The target is ferritin from Actinomycetes, and the binder is a nanobody (VHH).

Target sequence: MKMSEDLEVGFGRQITREFGSAMLYRQLAIELELRDLPGMASWMRAHATEELGHADRLIAHLVARGNHPLIGDITVPSIKADNVTELFEIALEAEQEISEAIRELYRLAEEQGDIDSRPTIDWFISEQIEEEDTVGEIVGRLRMVEEDGSGLLRIDAELASSGA

Starting design: QVQLQESGGGLVQAGGSLRLSCAASGRTIGIIEMGWYRQAPGKERELVATITDDGDTNYADSVRGRFTIARDNAKNTVYLQMNSLNPEDTAVYYCNAERRGFILPENTDYWGQGTQVTVSS

Modelled complex:
């Protein structure tokens, strides 16, 4: 059963945001590689791949419903960060923006009476809780070390083994 | 989700000086510009001064040379030093922060509650 045109547009915008998130994580990986933190960079690349999976999950829902998903324009923002902690704070902010957009999509689906979207949107709500928690913990640990080189190298090693 | 806290307003004699402060808190990553606007009784809110995260400044013609804006990025705080004040500078001064999203494409403006500046003749 096809969803409404308004909800279809909402899902299409969300698909575009998930791809944008993947590109942001790839840019953050570049920034970390240039800072000689390959474990952190590897973690960012792995997370970018997960975001592609998020986009695919949304696409699959629309196609299964007989709708036509459309990918819109994607702009990768310029990354301005003074230090390593700020790179991860950018990732956390991006996750929070995605979480807000998922909540808006949920409200739109409710307004349209679209029950069949509930399992998909619920999955994303739960996923975003875990995403924010995971990135937030890394940010908290980075704040703790205050850009100390040995602390950064320790976290780099930990993220290399968790992402590898 | 950015909160702006202004301080430093008050009453001052013509020719005097005053320094305004505005501290940003909350989700401050992504703030690209901060600044000050003012609204005098019976007038529209107007730009006073802005400063970007790169330090580029912009001033209204009416305050150029008398007012100086500065930003402490580490504290997410912007300052407005107001010198050679005249009664026409009397207004409510509002702090503004412009935040650019990393995923969502639109810029969002945040505003403080305003602080009164009164210049007596």
């Amino acid at each position: 059963m096809k969803m409404s045109e308004d909800l279809e547009v909402g899902f299409g915008r969300q698909i575009t945001r998930e791809f944008g998130s993947a590109m942001l994580y790839r840019q953050l990986a570049i920034e970390l590689e240039l800072r000689d933190l390959p474990g952190m960079a590897s973690w960012m690349r792995a997370h970018a791949t997960e975001e592609l999976g998020h986009a695919d999950r949304l696409i699959a829902h629309l196609v299964a419903r007989g709708n036509h998903p459309l990918i819109g324009d994607i702009t990768v923002p310029s990354i301005k960060a003074d230090n390593v902690t700020e790179l991860f704070e950018i990732a956390l902010e991006a996750e929070q923006e995605i979480s807000e957009a998922i909540r808006e999509l949920y409200r739109l689906a409710e307004e349209q009476g679209d029950i069949d979207s509930r399992p998909t949107i619920d999955w994303f709500i739960s996923e975003q809780i875990e995403e924010e928690d995971t990135v937030g913990e890394i940010v908290g640990r980075l704040r703790m070390v205050e850009e100390d080189g040995s602390g950064l190298l320790r976290i780099d090693a930990e993220l290399a083994s968790s992402g590898a | 989700q950015v909160q702006l806290q202004e301080s430093g307003g008050g009453l001052v004699q013509a020719g005097g000086s005053l320094r305004l402060s505005c501290a940003a808190s909350g989700r401050t990553i992504g703030i690209i510009e901060m600044g000050w606007y003012r609204q005098a009784p019976g007038k529209e809110r107007e730009l006073v001064a802005t400063i970007t995260d790169d330090g580029d400044t912009n001033y209204a013609d009416s305050v150029r040379g008398r007012f100086t804006i500065a930003r402490d990025n580490a504290k997410n705080t912007v300052y407005l030093q107001m010198n050679s004040l005249n009664p026409e500078d009397t207004a409510v001064y509002y702090c503004n922060a412009e935040r650019r999203g990393f995923i969502l494409p639109e810029n969002t403006d945040y505003w403080g509650q305003g602080t009164q500046v009164t210049v007596s003749s």

Every structure and every effect on binding described here is computed by a model, not measured. Residues are numbered sequentially along each chain, not by an antibody scheme.

The starting design sits on a largely helical surface. In the binder's CDR3, Phe102 rests against the target's Pro77, Ile90 and Glu93, Ile103 fits among Arg17, Ser21, Leu24, Ala94 and Ile98, and Leu104 lies against Arg17 and Glu97. All three make backbone hydrogen bonds to the target's Glu97, while the binder's Arg99 forms salt bridges with Glu93 and Glu97. In CDR1, Arg27 pairs with the target's Glu93 and Glu100, and Ile29 touches Ile90 and Glu93. In CDR2, Asp53 and Asp54 both pair with the target's Lys80. This design is the first incumbent, the best design so far, on which a variant is built and against which it is judged.

## Variant 1: position 103

The predicted effect of valine in place of Ile103 on binding is about nil. One carbon shorter, valine loses the target's Arg17, Leu24 and Ala94, but keeps Ser21, Ile98 and the backbone hydrogen bond, and now leans on Glu97. A smaller branched hydrophobic residue appears sufficient here. The incumbent keeps its isoleucine.

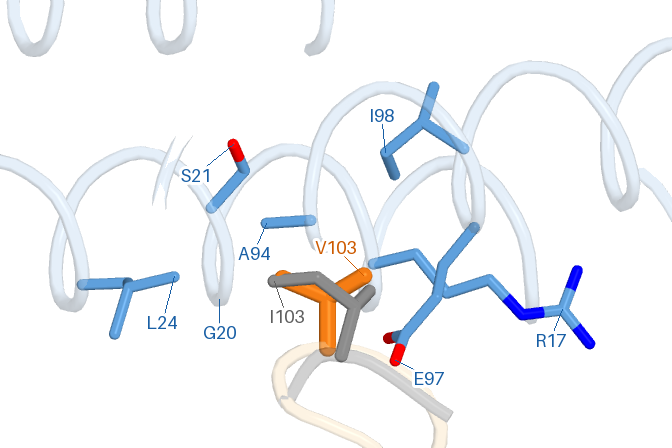
Valine (orange) in place of Ile103 (gray), with target residues in blue, including Ser21, Glu97 and Ile98. These views use one predicted model apiece and draw its polar contacts as dashes; the discussion ignores those that don't recur across predictions.

## Variant 2: position 102

The variant with threonine in place of Phe102 is predicted to be a far weaker binder than the incumbent. The phenyl ring spans the target's Pro77, Ile90 and Glu93, and a small polar side chain probably cannot cover that surface. The model cannot place this variant reliably, so its contacts are unknown. Phenylalanine stays.

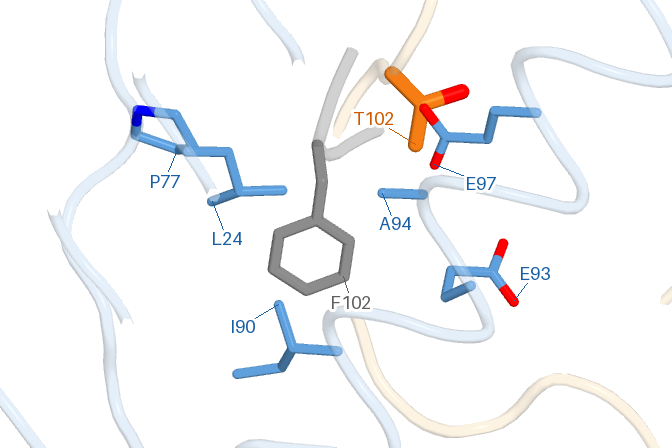
Threonine in place of Phe102, laid onto the earlier design's pose beside the target's Pro77, Ile90 and Glu93.

## Variant 3: position 28

If isoleucine is put in place of Thr28, binding is expected to stay roughly flat. Neither residue makes lasting contact with the target, which may explain the indifference. The binder's neighbouring Ile29 loses its contact with Glu93 at no evident cost. The replacement is not kept.

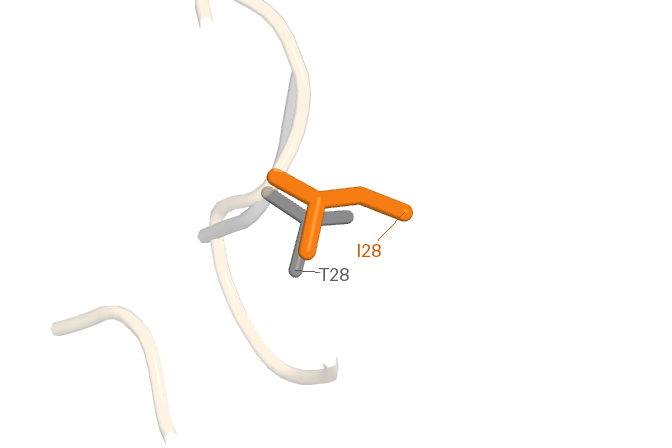
Isoleucine in place of Thr28, with no target residue near enough to be drawn.

## Variant 4: positions 102 and 103

According to the structural model, tryptophan in place of both Phe102 and Ile103 greatly decreases binding. The original pair fits closely against the target's helices, from Ser21 and Leu24 across to Ile90, whereas the variant has no dependable pose. Two indole rings may be too bulky, though neither can be blamed separately. The incumbent stands.

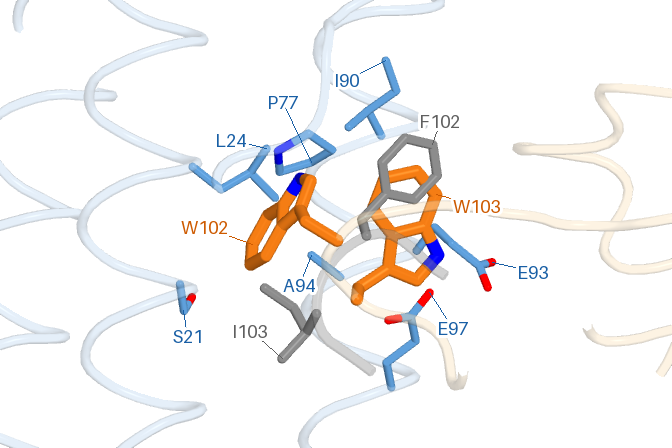
Tryptophans in place of Phe102 and Ile103, laid onto the earlier design's pose near the target's Leu24, Ile90 and Glu97.

## Variant 5: position 103

With proline in place of Ile103, the modelled association seems to deteriorate sharply. Isoleucine supplies both hydrophobic contact and a backbone hydrogen bond to the target's Glu97. Proline has no amide hydrogen to donate and restricts the backbone, so it could disrupt both, but the pose is too uncertain to confirm this. It is discarded.

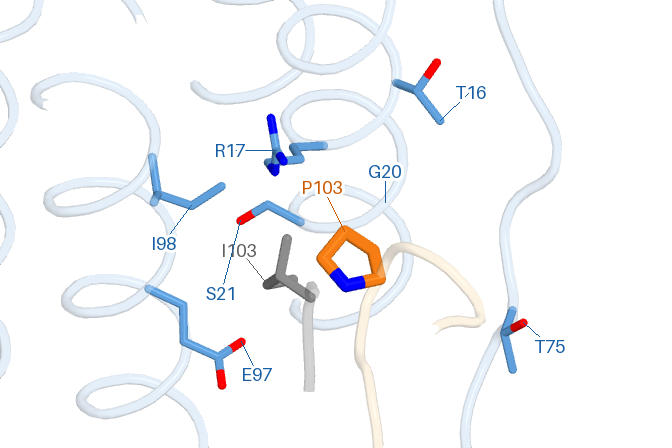
Proline in place of Ile103, with the target's Arg17, Ser21, Thr75 and Glu97.

## Variant 6: positions 103 and 104

Methionine in place of Ile103, together with histidine in place of Leu104, has an unfavorable computed effect on binding. Two branched hydrophobic residues beside the target's Arg17 give way to a flexible chain and a polar ring, which may fit less snugly. No reliable arrangement emerges to test that idea, and neither replacement is kept.

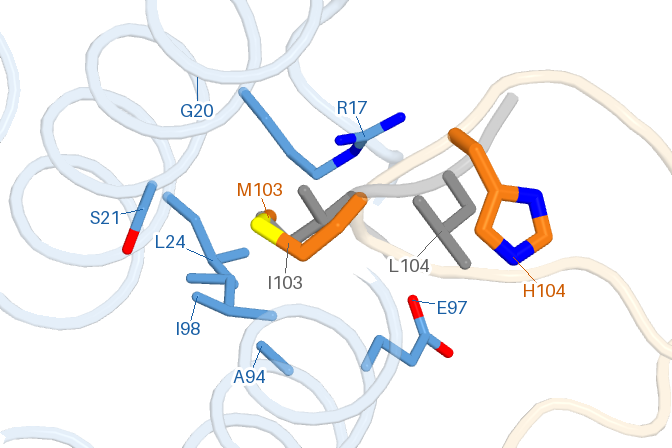
Methionine in place of Ile103 and histidine in place of Leu104, near the target's Arg17, Ser21 and Glu97.

## Variant 7: positions 54, 102 and 104

The variant with asparagine in place of Asp54, methionine in place of Phe102 and tyrosine in place of Leu104 is predicted to bind far more weakly than the incumbent. It removes a charge facing the target's Lys80 and the ring against Ile90, and adds bulk beside Arg17. Without a trustworthy pose, these possible costs cannot be separated. All three are dropped.

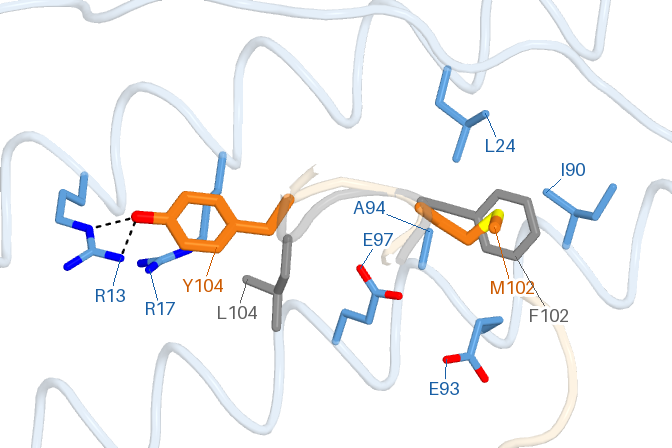
Methionine in place of Phe102 and tyrosine in place of Leu104, with the target's Arg13, Arg17, Ile90 and Glu97.

## Variant 8: positions 101 and 103

If the binder takes isoleucine in place of Gly101 and valine in place of Ile103, predicted binding stays about level. Position 101 only grazes the target's Glu97, before and after, and valine keeps all of isoleucine's partners except Leu24. The binder's Leu104 lets go of Glu97, hydrogen bond included, and meets Thr16. Its Phe102 gains Glu97, and its Glu106 forms a salt bridge with the target's Arg13. Gains and losses may cancel, and the incumbent remains.

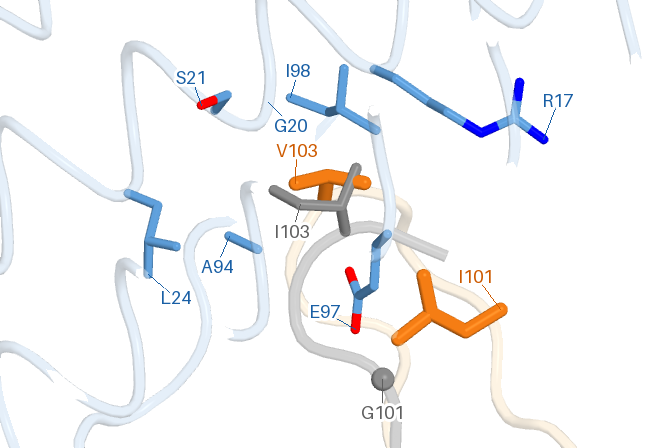
Isoleucine in place of Gly101 and valine in place of Ile103, near the target's Arg17, Ser21 and Glu97.

## Variant 9: positions 29, 54 and 101

In the model, leucine in place of Ile29, asparagine in place of Asp54 and phenylalanine in place of Gly101 together decrease binding. Residue 29 shifts from the target's Ile90 and Glu93 to Glu86 and Glu89, and residue 54 trades its salt bridge with Lys80 for a hydrogen bond. The new ring lies against Glu97, but the binder's Arg99 and Arg27 lose their salt bridges to Glu97 and Glu100 respectively, and its Phe102 leaves Pro77. The lost charge pairs plausibly outweigh the added contact, and the variant is set aside.

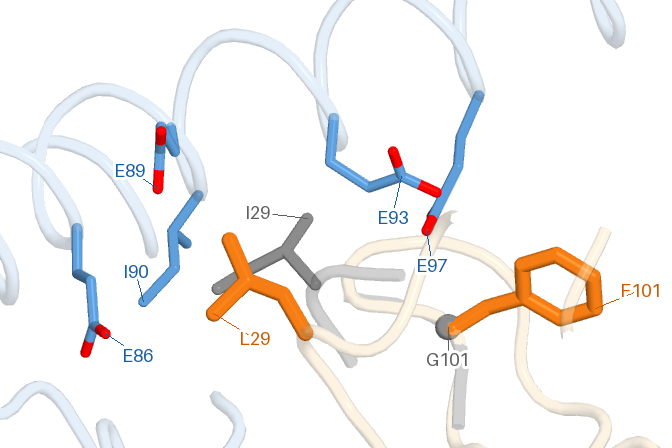
Leucine in place of Ile29 and phenylalanine in place of Gly101, with the target's Glu86, Glu89, Ile90 and Glu97.

## Variant 10: positions 27 and 104

With tyrosine in place of Arg27 and valine in place of Leu104, the predicted association deteriorates greatly. Tyrosine cannot reproduce the salt bridges to the target's Glu93 and Glu100, and valine has less reach toward Arg17 and Glu97. The model finds no convincing placement, so the cause stays open. The incumbent is unchanged.

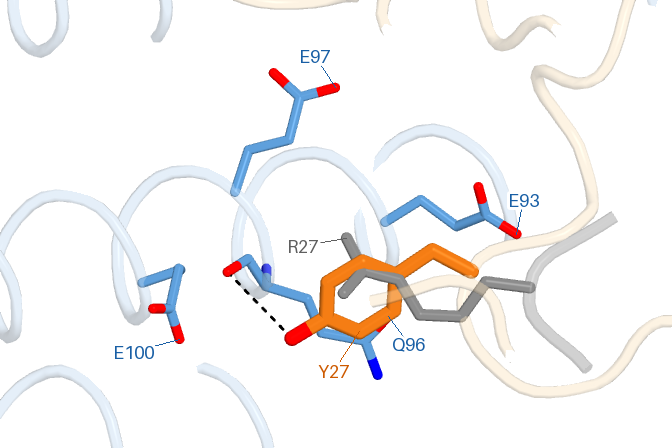
Tyrosine in place of Arg27, with the target's Glu93, Gln96, Glu97 and Glu100.

## Variant 11: positions 53 and 102

The computed effect of threonine in place of Asp53 and proline in place of Phe102 on binding is unfavorable. Threonine only brushes the target's Lys80, where aspartate forms a salt bridge. Proline touches Ile90, Glu93, Ala94 and Glu97, but loses Pro77 and the backbone hydrogen bond to Glu97. The binder's Arg27 also parts from Glu100, and its Ile29 and Arg99 no longer nestle against Glu93, suggesting a wider loosening. Neither replacement is kept.

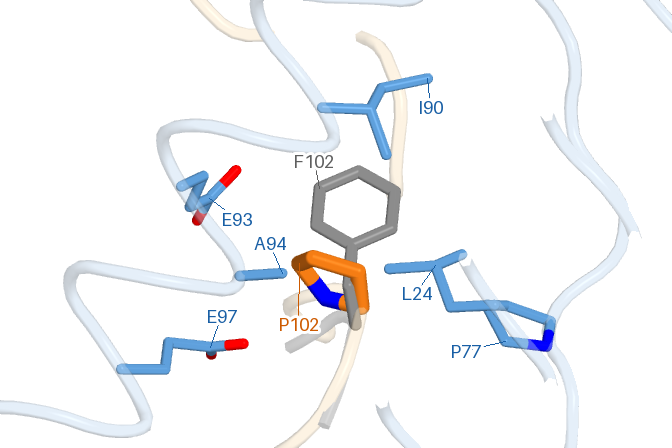
Proline in place of Phe102, with the target's Pro77, Ile90, Glu93 and Glu97.

## Variant 12: position 27

The variant with glutamine in place of Arg27 is predicted to be a stronger binder than the incumbent. The salt bridges to the target's Glu93 and Glu100 disappear, and glutamine lies against Glu93 and Gln96, hydrogen bonding to the latter. Although the binder's Arg99 loses its packing against Glu93, the backbones of Thr28, Ile29 and Gly30 all gain hydrogen bonds to that glutamate.

The likely explanation is that CDR1 can now settle around the carboxylate. Exposed salt bridges compete with water and can be worth less than well-aligned backbone bonds. This variant becomes the incumbent.

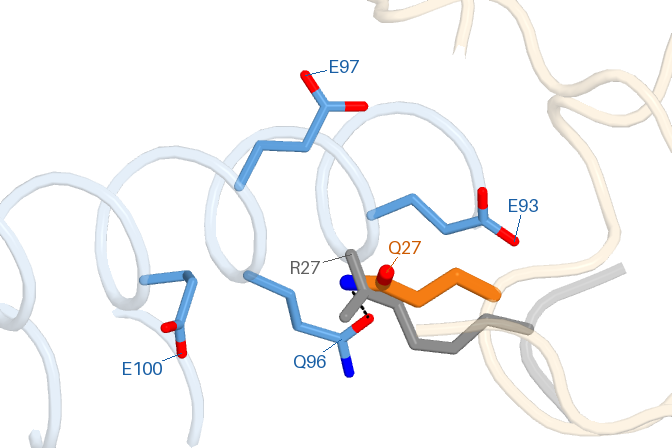
Glutamine in place of Arg27, with the target's Glu93, Gln96, Glu97 and Glu100.

## Variant 13: positions 29 and 103

If histidine goes in place of Ile29 and valine in place of Ile103, binding is expected to go up. Histidine keeps the contacts with the target's Glu89, Ile90 and Glu93, reaches Glu86, and adds a hydrogen bond to Glu89. Valine gives up Arg17 and Ala94 and leans on Glu97. The binder's Gln27 and Arg99 lose packing against Gln96 and Glu97 respectively.

A ring that donates hydrogen bonds should suit this acidic patch, and valine alone makes little difference in the starting design, but histidine is not tested separately. Both are carried forward.

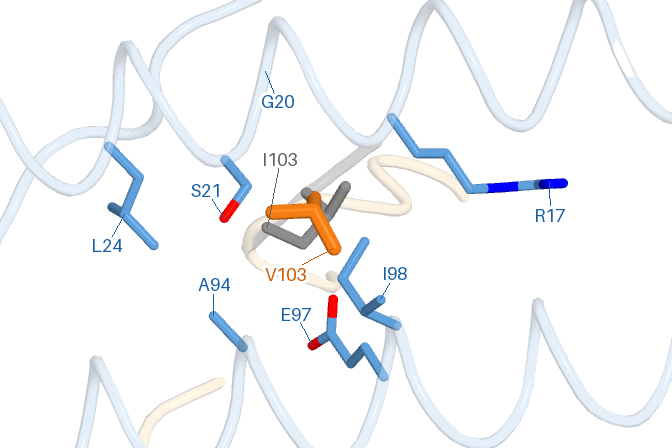
Valine in place of Ile103, with the target's Arg17, Ser21, Glu97 and Ile98.

## Variant 14: positions 27, 101 and 104

According to the model, tryptophan in place of Gln27, serine in place of Gly101 and isoleucine in place of Leu104 together increase binding. Tryptophan preserves the hydrogen bond to the target's Gln96 and spreads across Glu93, Gln96, Glu97 and Glu100, whose methylene groups can support a broad ring. Serine hydrogen bonds to Glu97, which glycine hardly reaches. Isoleucine keeps Arg17, exchanges Glu97 for Thr16, and makes a backbone hydrogen bond to Thr75.

CDR3 appears to reseat. Its Phe102 and Val103 lose their backbone bonds to Glu97, while Val103 gains the target's Arg17 and Gly20, and Pro105 gains Asp73. In CDR1, His29 loses its packing against Glu93. The credit cannot be divided, and all three replacements enter the incumbent.

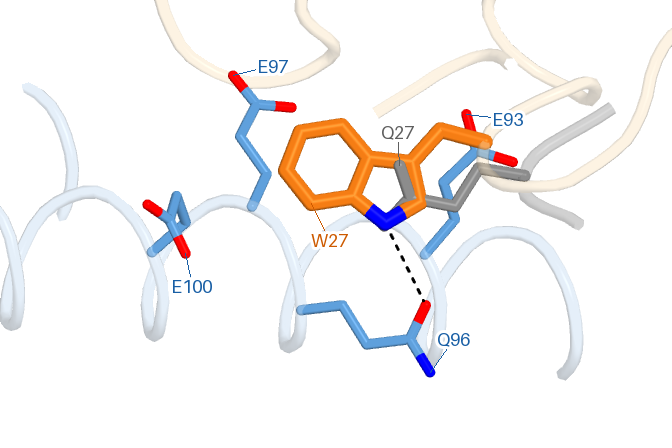
Tryptophan in place of Gln27, with the target's Glu93, Gln96, Glu97 and Glu100.

## Variant 15: positions 27, 53 and 100

With phenylalanine in place of Trp27, asparagine in place of Asp53 and threonine in place of Arg100, the modelled association seems to deteriorate severely. Phenylalanine, lacking the indole nitrogen, makes no bond to the target's Gln96 and sits over Glu89, Ile90 and Glu93. Asparagine loses hold of Lys80, and position 100 has no stable contact in either form. The binder's His29 leaves Glu86, while its Val103 regains Glu97. The losses at positions 27 and 53 may both contribute, and the incumbent stands.

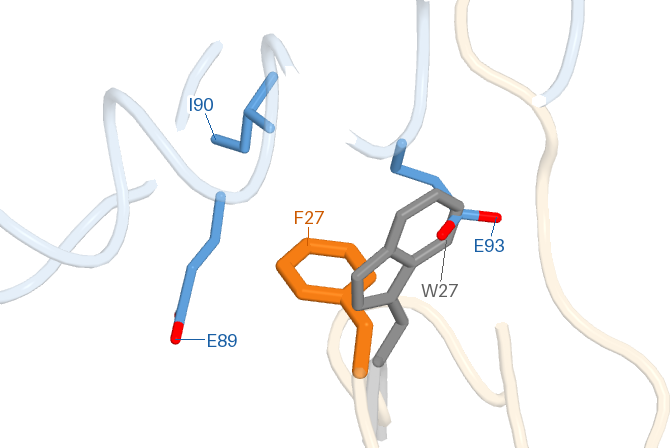
Phenylalanine in place of Trp27, with the old binder laid onto the new pose beside the target's Glu89, Ile90 and Glu93.

## The resulting design

The best design is variant 14, predicted to bind far better than the start and with a confidently modelled interface. Its new residues are Trp27, His29, Ser101, Val103 and Ile104.

Final sequence: QVQLQESGGGLVQAGGSLRLSCAASGWTHGIIEMGWYRQAPGKERELVATITDDGDTNYADSVRGRFTIARDNAKNTVYLQMNSLNPEDTAVYYCNAERRSFVIPENTDYWGQGTQVTVSS

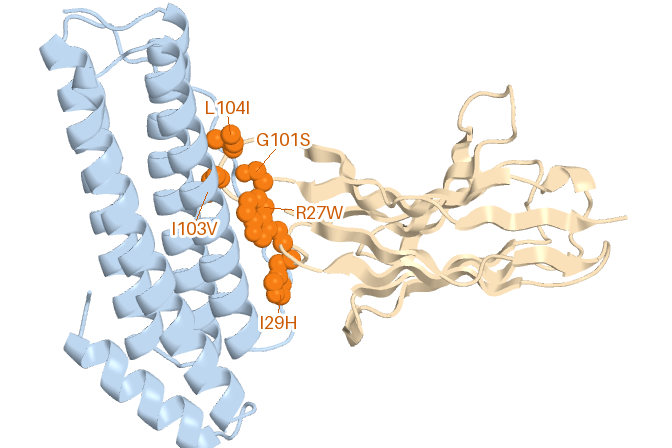
The whole final complex, with the target pale blue, the binder pale orange and side chains that differ from the start as orange spheres.

Along the target's acidic helix, the predictions favor hydrogen bonding and broad contact, and positive charge is not always the best partner. Binder position 27 does well with glutamine or, alongside other replacements, tryptophan, both of which bond to the target's Gln96. The backbone of residues 28 to 30 holds Glu93, histidine at 29 bonds to Glu89, serine at 101 bonds to Glu97, and arginine at 99 pairs with Glu93 and Glu97.

In CDR3, the predictions favor phenylalanine at 102 against the target's Leu24 and Ile90, valine or isoleucine at 103, and isoleucine or leucine at 104. In the final design, the backbone at 103 and 104 bonds to the target's Thr75. Aspartates at 53 and 54 are best left facing Lys80, although that evidence comes only from combined replacements. The clearest things to avoid are a small polar residue such as threonine at 102, proline at 103, and tryptophans at both positions together.